# Reading mutations in a minibinder against a bacterial hydrolase

The target, a bacterial hydrolase: MPLSQLDANAALIVVDLQKGIVALPTVHDTADIVARSASLARAFRASGRPVVLVHVTGGAPGRTDAGARPFPSDPSFIEFVPEIERAPSDHIVEKKRWGAFHGTDLDSWLLGKGVEQVVIVGVATSIGVESTARFASEHGYNVVVVPDAMTDLVASAHENSVNTIFPRIAETTTTAELLKAIG

The starting design, a 73-residue minibinder: GKTLRERFAEKADYFLYTLGNFPLSPEGVIELLKRAGLMFETDDPDEVLADFLDLVKEANPNIYEYVIRDFSR

Computed backbone of the complex, before any changes:
């Protein structure tokens, strides 16, 4: 589906394409999600658009049905996958919540770049991706989601995000259509 | 070689984090175990899964109960 507009300074936000997350048994092959996200990141950099790479290094402190959940100690868990081809121009956001905005410099950094539109990809659709999309909408950004560059551990959760939530807070496109819009 | 218990112990925090943060079906847990080197294609997956869940229960009963609840949904 074509976008109404792709801003010249739209920022790409790549959620949690890190070794520990990419290894999870997701419903879509994470190799494809990583490949599509990397091609978008490359196109954004080449067109002078900001790229933000997000990785998760902790979790929310509140009590849940799962009880206490230790964060993995292996340093490789938080490492970006090499296929994302991290560049010196990329902005790195470390998050300790589902969403990339809470307790991070993401909003202030985007504002400093004059960014009004964000494009969100990554893992997991209903968790870090959706939380980031919801809070981007609450902060007043024009949000774009790219469902073929996302995946989840549960198909119905992915489909609920894509079909029920995202149309109400974002515009939806595909990797191919977005690459075409960049030129 | 290493026993299942020994392999679990090397990555226990990874398994407990993953099981506590992501809803996984029995099939999803089986795939997680295969990717992590705890289960091979030649294993009986039900037997290895049962032994793995016993180790989770020993390590963190709350996460075990959460996982078992997910399996019943």

The site is made mostly of target loops. One runs from Asp65 to Ser73, with helical Phe77 nearby, while Ile21, Ala23, Leu24, Pro25, Ile127, Leu153 and Val154 offer a largely nonpolar surface. All structures and binding outcomes here come from computation, and none has been measured.

Each mutant is made from the working design, the best so far, and compared with it. The starting design holds that role first, and a mutation is carried forward only if it improves the prediction.

## Aspartate 13 to methionine

If aspartate 13 to methionine were the only change to the working design, would binding stay the same?

No, it is predicted to fall sharply. In the binder's first helix, Asp13 rests against target Pro70 and Pro72 and hydrogen-bonds to the backbone and side chain of Ser73. The mutant cannot be placed reliably on the target, possibly because methionine cannot reproduce those polar bonds.

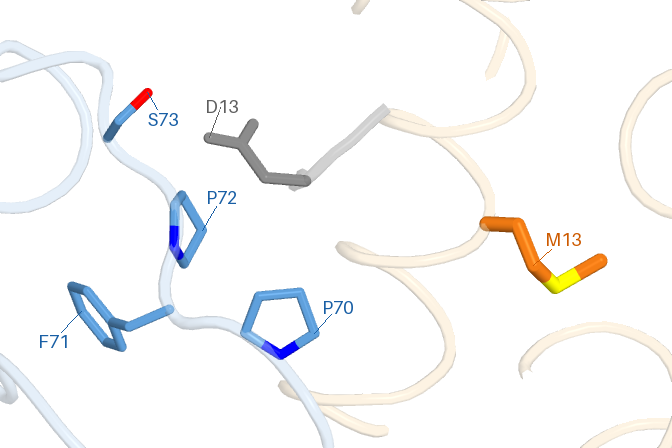
Aspartate 13 to methionine, overlaid on the working design's pose, with the old side chain gray, the new one orange and target Pro70, Phe71, Pro72 and Ser73 blue. Here and below, any dashes link polar atoms that lie close in one sampled model; some don't hold up in repeat predictions, and the text doesn't count them.

## Phenylalanine 22 to tyrosine

Would changing phenylalanine 22 to tyrosine give you a better binder?

No, the prediction is for an equivalent one. From a binder loop, Phe22 lies against target Leu24, Ile127 and Leu153. Tyrosine keeps these partners and adds Ile21, while binder Leu16 and Gly20 lose their contacts. Either aromatic ring seems to suit this nonpolar patch.

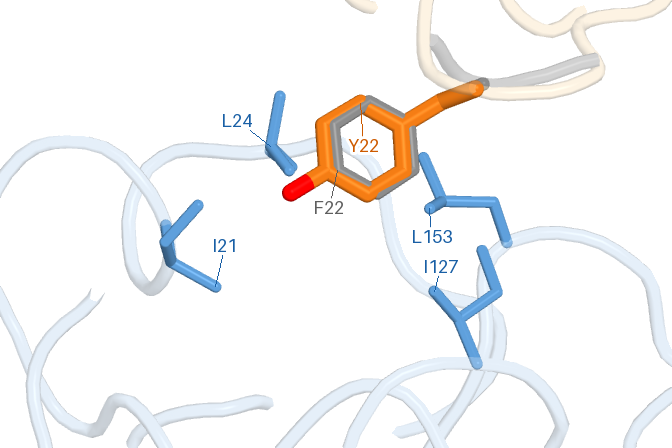
Phenylalanine 22 to tyrosine, with target Ile21, Leu24, Ile127 and Leu153.

## Glutamate 31 to proline

After glutamate 31 is changed to proline, how well does the design bind?

Less well than before, according to the prediction. Glu31, in the binder's second helix, leans on target Pro25. Proline only grazes it, and binder Leu16 loses target Pro70. Lacking a backbone amide hydrogen, proline may also distort the helix.

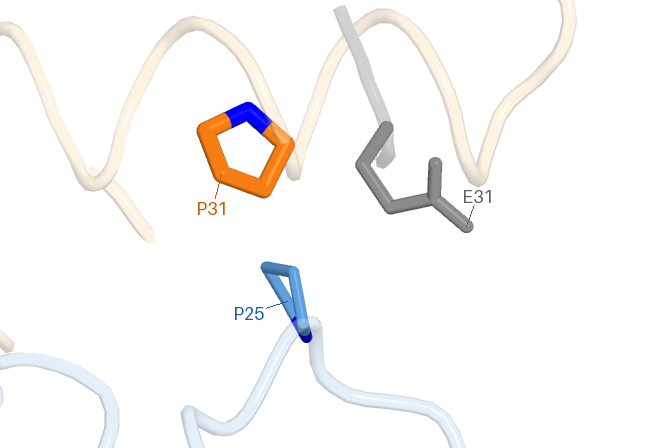
Glutamate 31 to proline, beside target Pro25.

## Tyrosine 17 to valine

With tyrosine 17 to valine as the sole difference, would binding be unchanged?

No, a large drop is predicted. Tyr17 extends from the binder's first helix to target Phe71, Pro72 and Phe77, and with valine no dependable bound arrangement emerges. A short, branched side chain probably cannot fill the space among those rings.

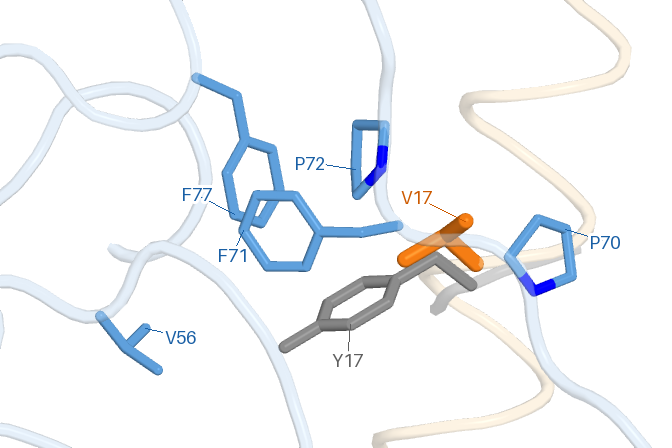
Tyrosine 17 to valine, with target Val56, Pro70, Phe71, Pro72 and Phe77.

## Tyrosine 17 to alanine

Would ordering the tyrosine 17 to alanine mutant get you a better binder?

No, it is expected to be far worse. Again the model finds no convincing way to seat the binder. Alanine favors helices more than valine does, so the shared problem is likely the missing ring against target Phe71, Pro72 and Phe77.

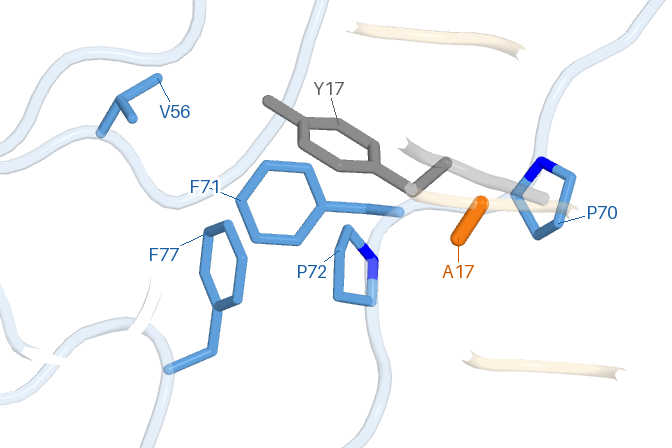
Tyrosine 17 to alanine, with target Val56, Pro70, Phe71, Pro72 and Phe77.

## Arginine 35 to glycine

How well does the design bind once arginine 35 is changed to glycine?

It is predicted to bind about as well as before. In the binder's second helix, Arg35 hydrogen-bonds to the backbone of target Ala23 and Leu24 and touches Pro25. Glycine makes no lasting contact, and binder Leu16 loses target Pro70, yet these interactions appear dispensable in this design.

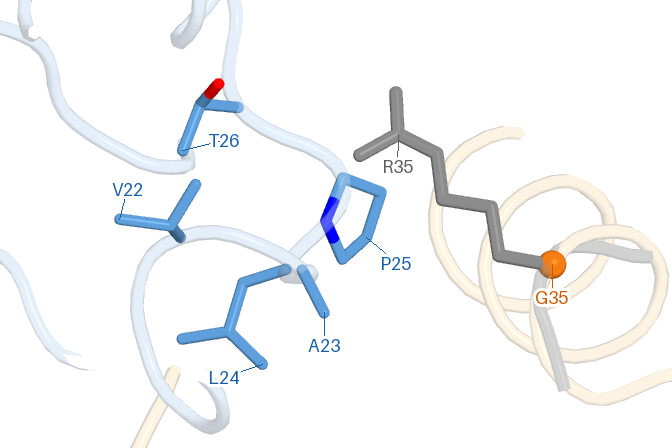
Arginine 35 to glycine, facing target Ala23, Leu24 and Pro25.

## Arginine 69 to glycine

If the binder differed only by arginine 69 to glycine, would binding hold steady?

Yes, computed binding is about the same. Binder Arg69, in the fourth helix, lies against target Asp65 and forms a salt bridge with it, which glycine gives up. The bridge may be worth little because water competes for both charges.

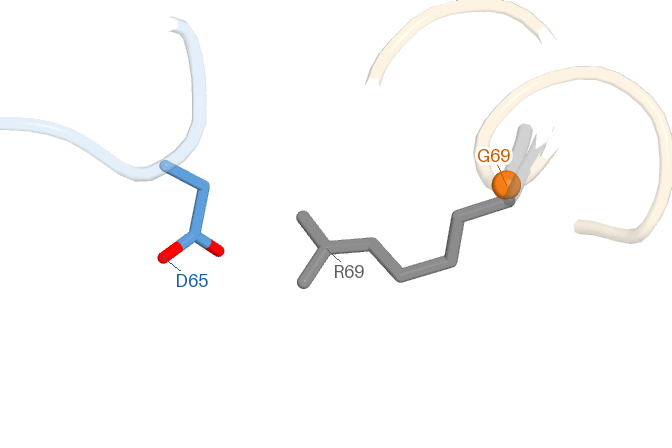
Binder arginine 69 to glycine, near target Asp65.

## Glycine 20 to aspartate

Would glycine 20 to aspartate improve on the working design?

No, it gives a worse predicted binder. Gly20, in the binder's first helix, hydrogen-bonds through its backbone to target Arg69. Aspartate replaces this with packing and a salt bridge, but binder Asn21 loses its hydrogen bond to that arginine, and fourth-helix contacts shift. The charge pair may not repay the disturbance.

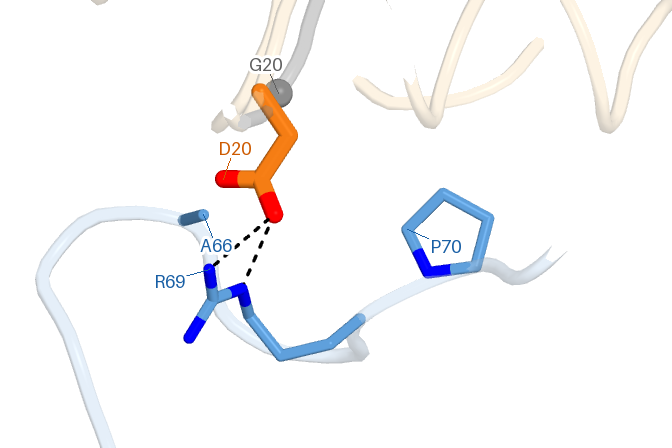
Glycine 20 to aspartate, with target Ala66, Arg69 and Pro70.

## Tyrosine 14 to leucine

After tyrosine 14 to leucine, how does binding compare?

It is expected to be much as before. Both side chains reach target Phe77 from the first helix, suggesting that nonpolar bulk is enough here. Elsewhere, binder Leu24 picks up target Pro25, while binder Gly20 loses its bond to target Arg69.

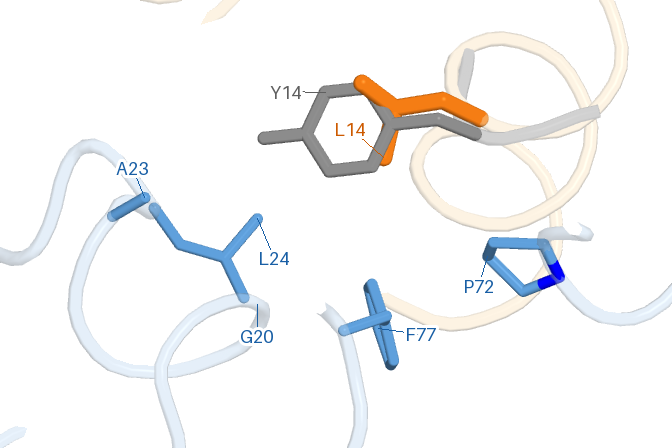
Tyrosine 14 to leucine, with target Gly20, Ala23, Leu24, Pro72 and Phe77.

## Tyrosine 66 to tryptophan

If tyrosine 66 to tryptophan were the only mutation, would binding remain the same?

Yes, the prediction hardly moves. Tyr66, in the binder's fourth helix, rests on target Ala66. Tryptophan reaches Asp65 as well, while binder Leu16 parts from target Pro70. A larger ring brings no evident benefit along this loop.

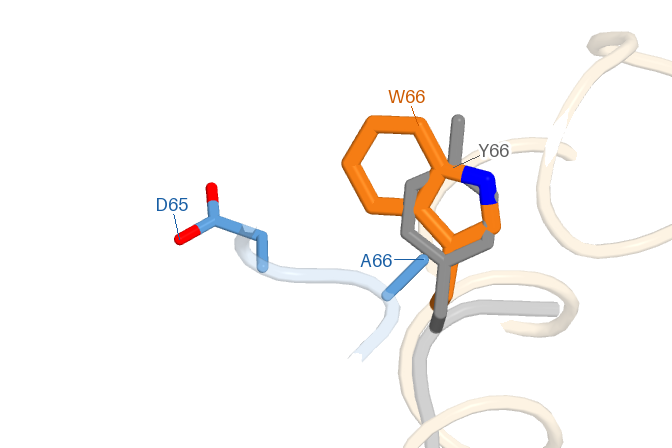
Tyrosine 66 to tryptophan, beside target Asp65 and Ala66.

## Glycine 28 to glutamine

Would ordering the glycine 28 to glutamine mutant get you a better binder?

Yes, it is predicted to be far better, and it becomes the working design. Gly28, in the binder's second helix, scarcely reaches target Pro25. Glutamine lies against that proline and hydrogen-bonds to the backbones of both Pro25 and Leu153. Bridging these target loops plausibly outweighs the contacts lost by binder Leu16, Gly20 and Asn60.

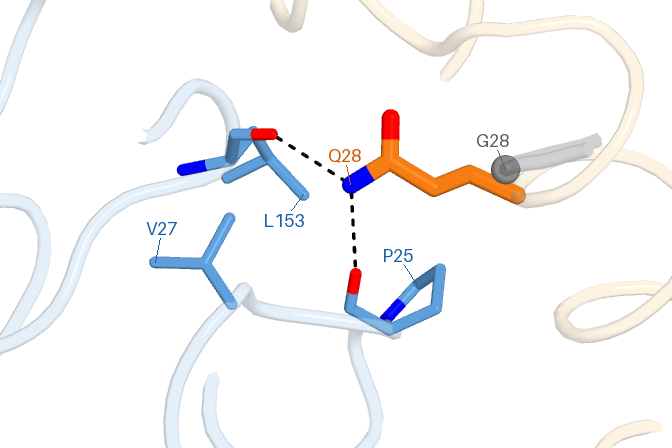
Glycine 28 to glutamine, with target Pro25, Val27 and Leu153.

## Arginine 35 to tyrosine

With Gln28 in place, how well does the design bind after arginine 35 to tyrosine?

Modelled binding is weaker. Tyrosine touches target Ala23 but lacks arginine's hydrogen bonds to the target backbone and its contact with Pro25. Binder Phe22 also loses target Ile21, which it reaches in the working design. Since glycine was tolerated earlier, poorly fitting bulk may matter more than the missing bonds.

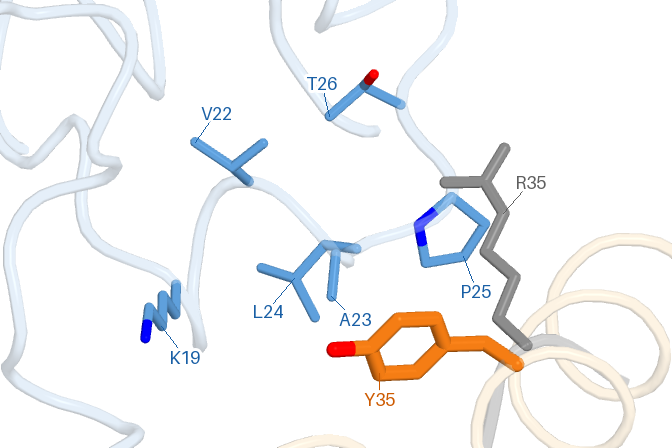
Arginine 35 to tyrosine, with target Lys19 and Val22 through Thr26.

## Leucine 24 to methionine

Would binding stay level if the binder's only change were leucine 24 to methionine?

Yes, it is predicted to stay about level. Binder Leu24 sits in a loop against target Leu153. Methionine keeps that contact and adds Pro25, apparently doing the same nonpolar job.

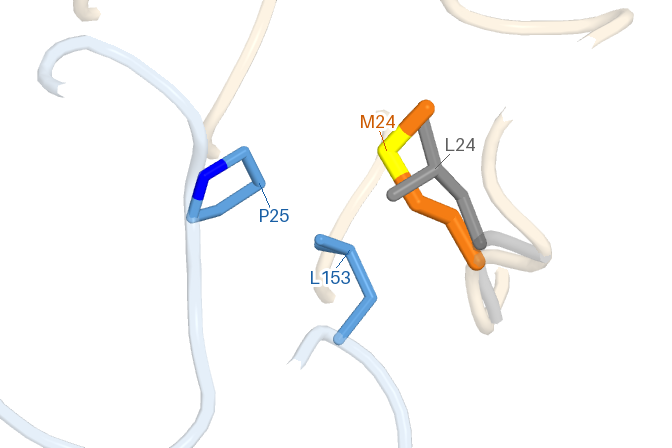
Binder leucine 24 to methionine, with target Pro25 and Leu153.

## Tyrosine 17 to leucine

Would tyrosine 17 to leucine give you a better binder than you have now?

No, the prediction is for a much worse one. Leucine still meets target Phe71, Pro72 and Phe77. Binder Tyr14 gains contacts with target Gly20 and Leu24, while binder Phe22 loses target Ile21. These shifts alone do not explain so large a drop, but together with valine and alanine, the result suggests a need for tyrosine's broad ring or its hydroxyl.

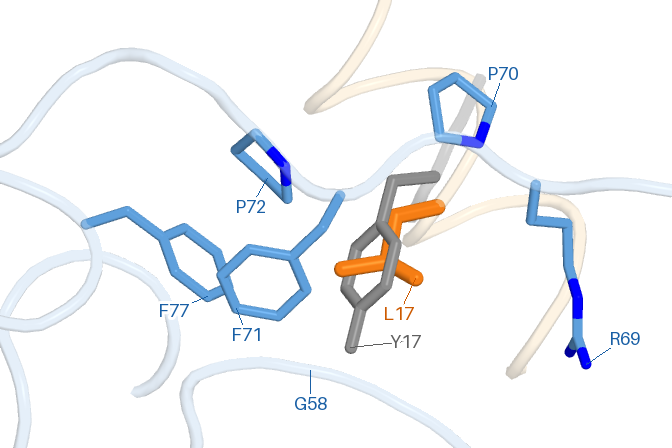
Tyrosine 17 to leucine, with target Pro70, Phe71, Pro72 and Phe77.

## Aspartate 13 to lysine

After aspartate 13 to lysine, how well does the design bind?

It is expected to bind far less well. Lysine keeps a hydrogen bond to target Ser73 but loses the one to its backbone, and touches Pro70 instead of Pro72. Binder Pro23 also loses target Val154. As with methionine, the likely deficit is a short carboxylate that can accept a bond from the target backbone.

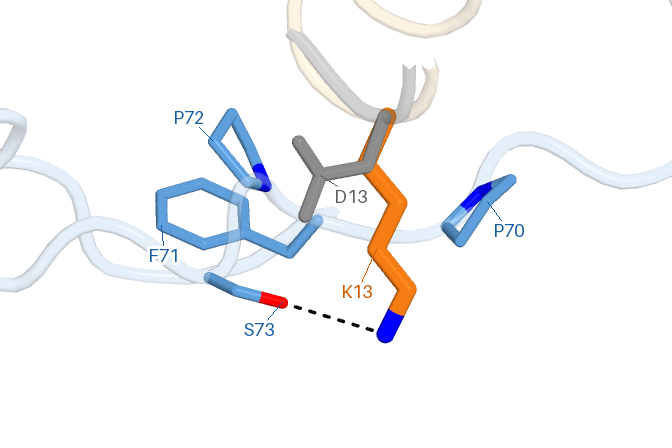
Aspartate 13 to lysine, with target Pro70, Phe71, Pro72 and Ser73.

## Arginine 35 to methionine

If arginine 35 to methionine were the only difference, would binding be unchanged?

No, computed binding falls steeply. Like tyrosine, methionine touches target Ala23 without the backbone hydrogen bonds, and binder Phe22 loses target Ile21, although binder Arg69 gains packing against target Asp65. A bulky neutral group may cover backbone polar atoms without satisfying them, which glycine would avoid. Glycine was tested without Gln28, however, so the comparison is imperfect.

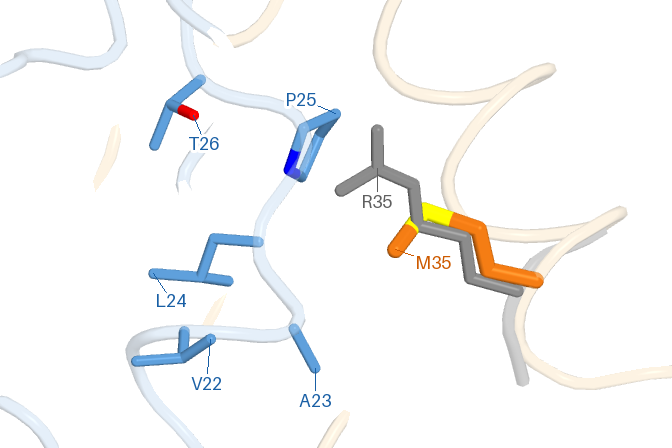
Arginine 35 to methionine, facing target Ala23, Leu24 and Pro25.

## Glutamine 28 to tryptophan

Would glutamine 28 to tryptophan make a better binder?

No, a worse one is predicted. Tryptophan preserves the packing and backbone hydrogen bond at target Pro25 but drops the bond to Leu153. Binder Leu24 also loses target Leu153, and binder Phe22 loses target Ile21. This supports the idea that glutamine's value lies in linking both loops.

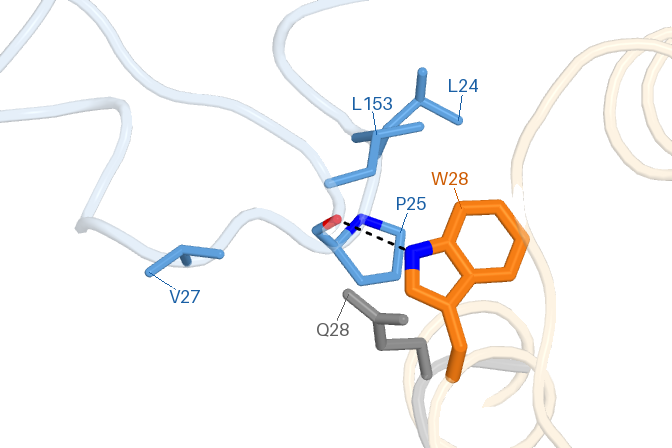
Glutamine 28 to tryptophan, with target Leu24, Pro25, Val27 and Leu153.

## Tyrosine 66 to valine

How well does the design bind after tyrosine 66 to valine?

It is predicted to bind better than before, so the mutation is kept. In the working design Tyr66 touches target Asp65 and Ala66, and valine does too. Binder Gly20 and Asn60 regain hydrogen bonds to target Arg69 and the Ala68 backbone, respectively, and binder Asn62 meets target Ala66. A compact side chain may let the loop settle closer than tyrosine or tryptophan allows.

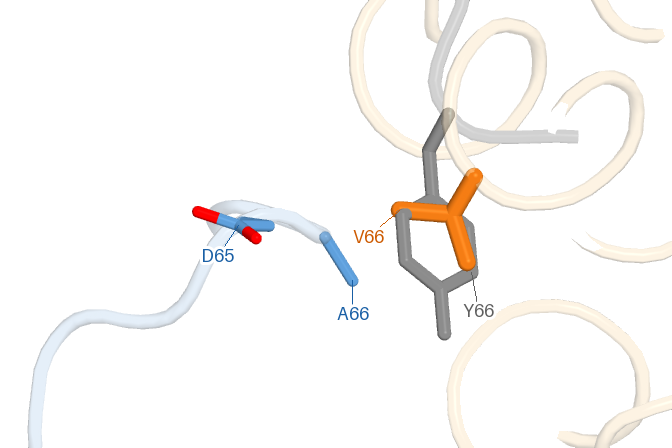
Tyrosine 66 to valine, beside target Asp65 and Ala66.

## What this target wants from a binder

The best design of the series combines glycine 28 to glutamine with tyrosine 66 to valine. Its predicted binding is far better than that of the starting design, and its interface is modelled with confidence.

Its sequence: GKTLRERFAEKADYFLYTLGNFPLSPEQVIELLKRAGLMFETDDPDEVLADFLDLVKEANPNIYEVVIRDFSR

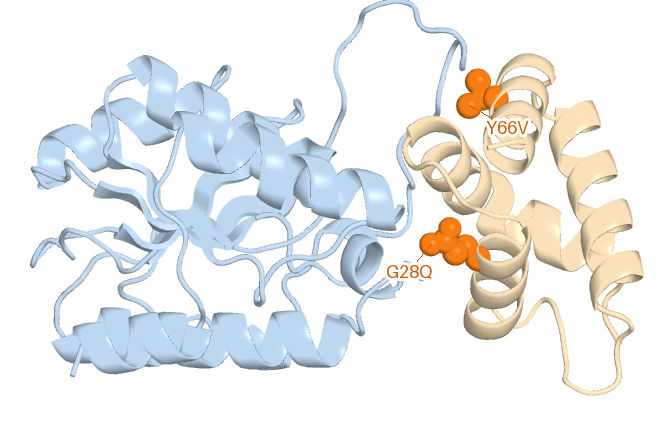
The whole final complex, with the target pale blue, the binder pale orange and the mutated side chains, Gln28 and Val66, as orange spheres.

The predictions favor an interface built on three binder residues: Asp13 to hydrogen-bond with target Ser73, Tyr17 to lie among target Phe71, Pro72 and Phe77, and Gln28 to link the backbones of target Pro25 and Leu153. Around them, they prefer compact valine at binder position 66, glycine over aspartate at 20 and, with Gln28 present, arginine over tyrosine or methionine at 35.

Other binder positions look more forgiving, accepting tyrosine or leucine at 14, phenylalanine or tyrosine at 22, leucine or methionine at 24, and loss of the salt bridge at 69. The predictions argue against long replacements at 13, aliphatic ones at 17, glycine or a bulky ring at 28, and proline at 31. Overall, they favor side chains that match the shape and backbone polar groups of the target's loops, and an extra contact alone is often not enough.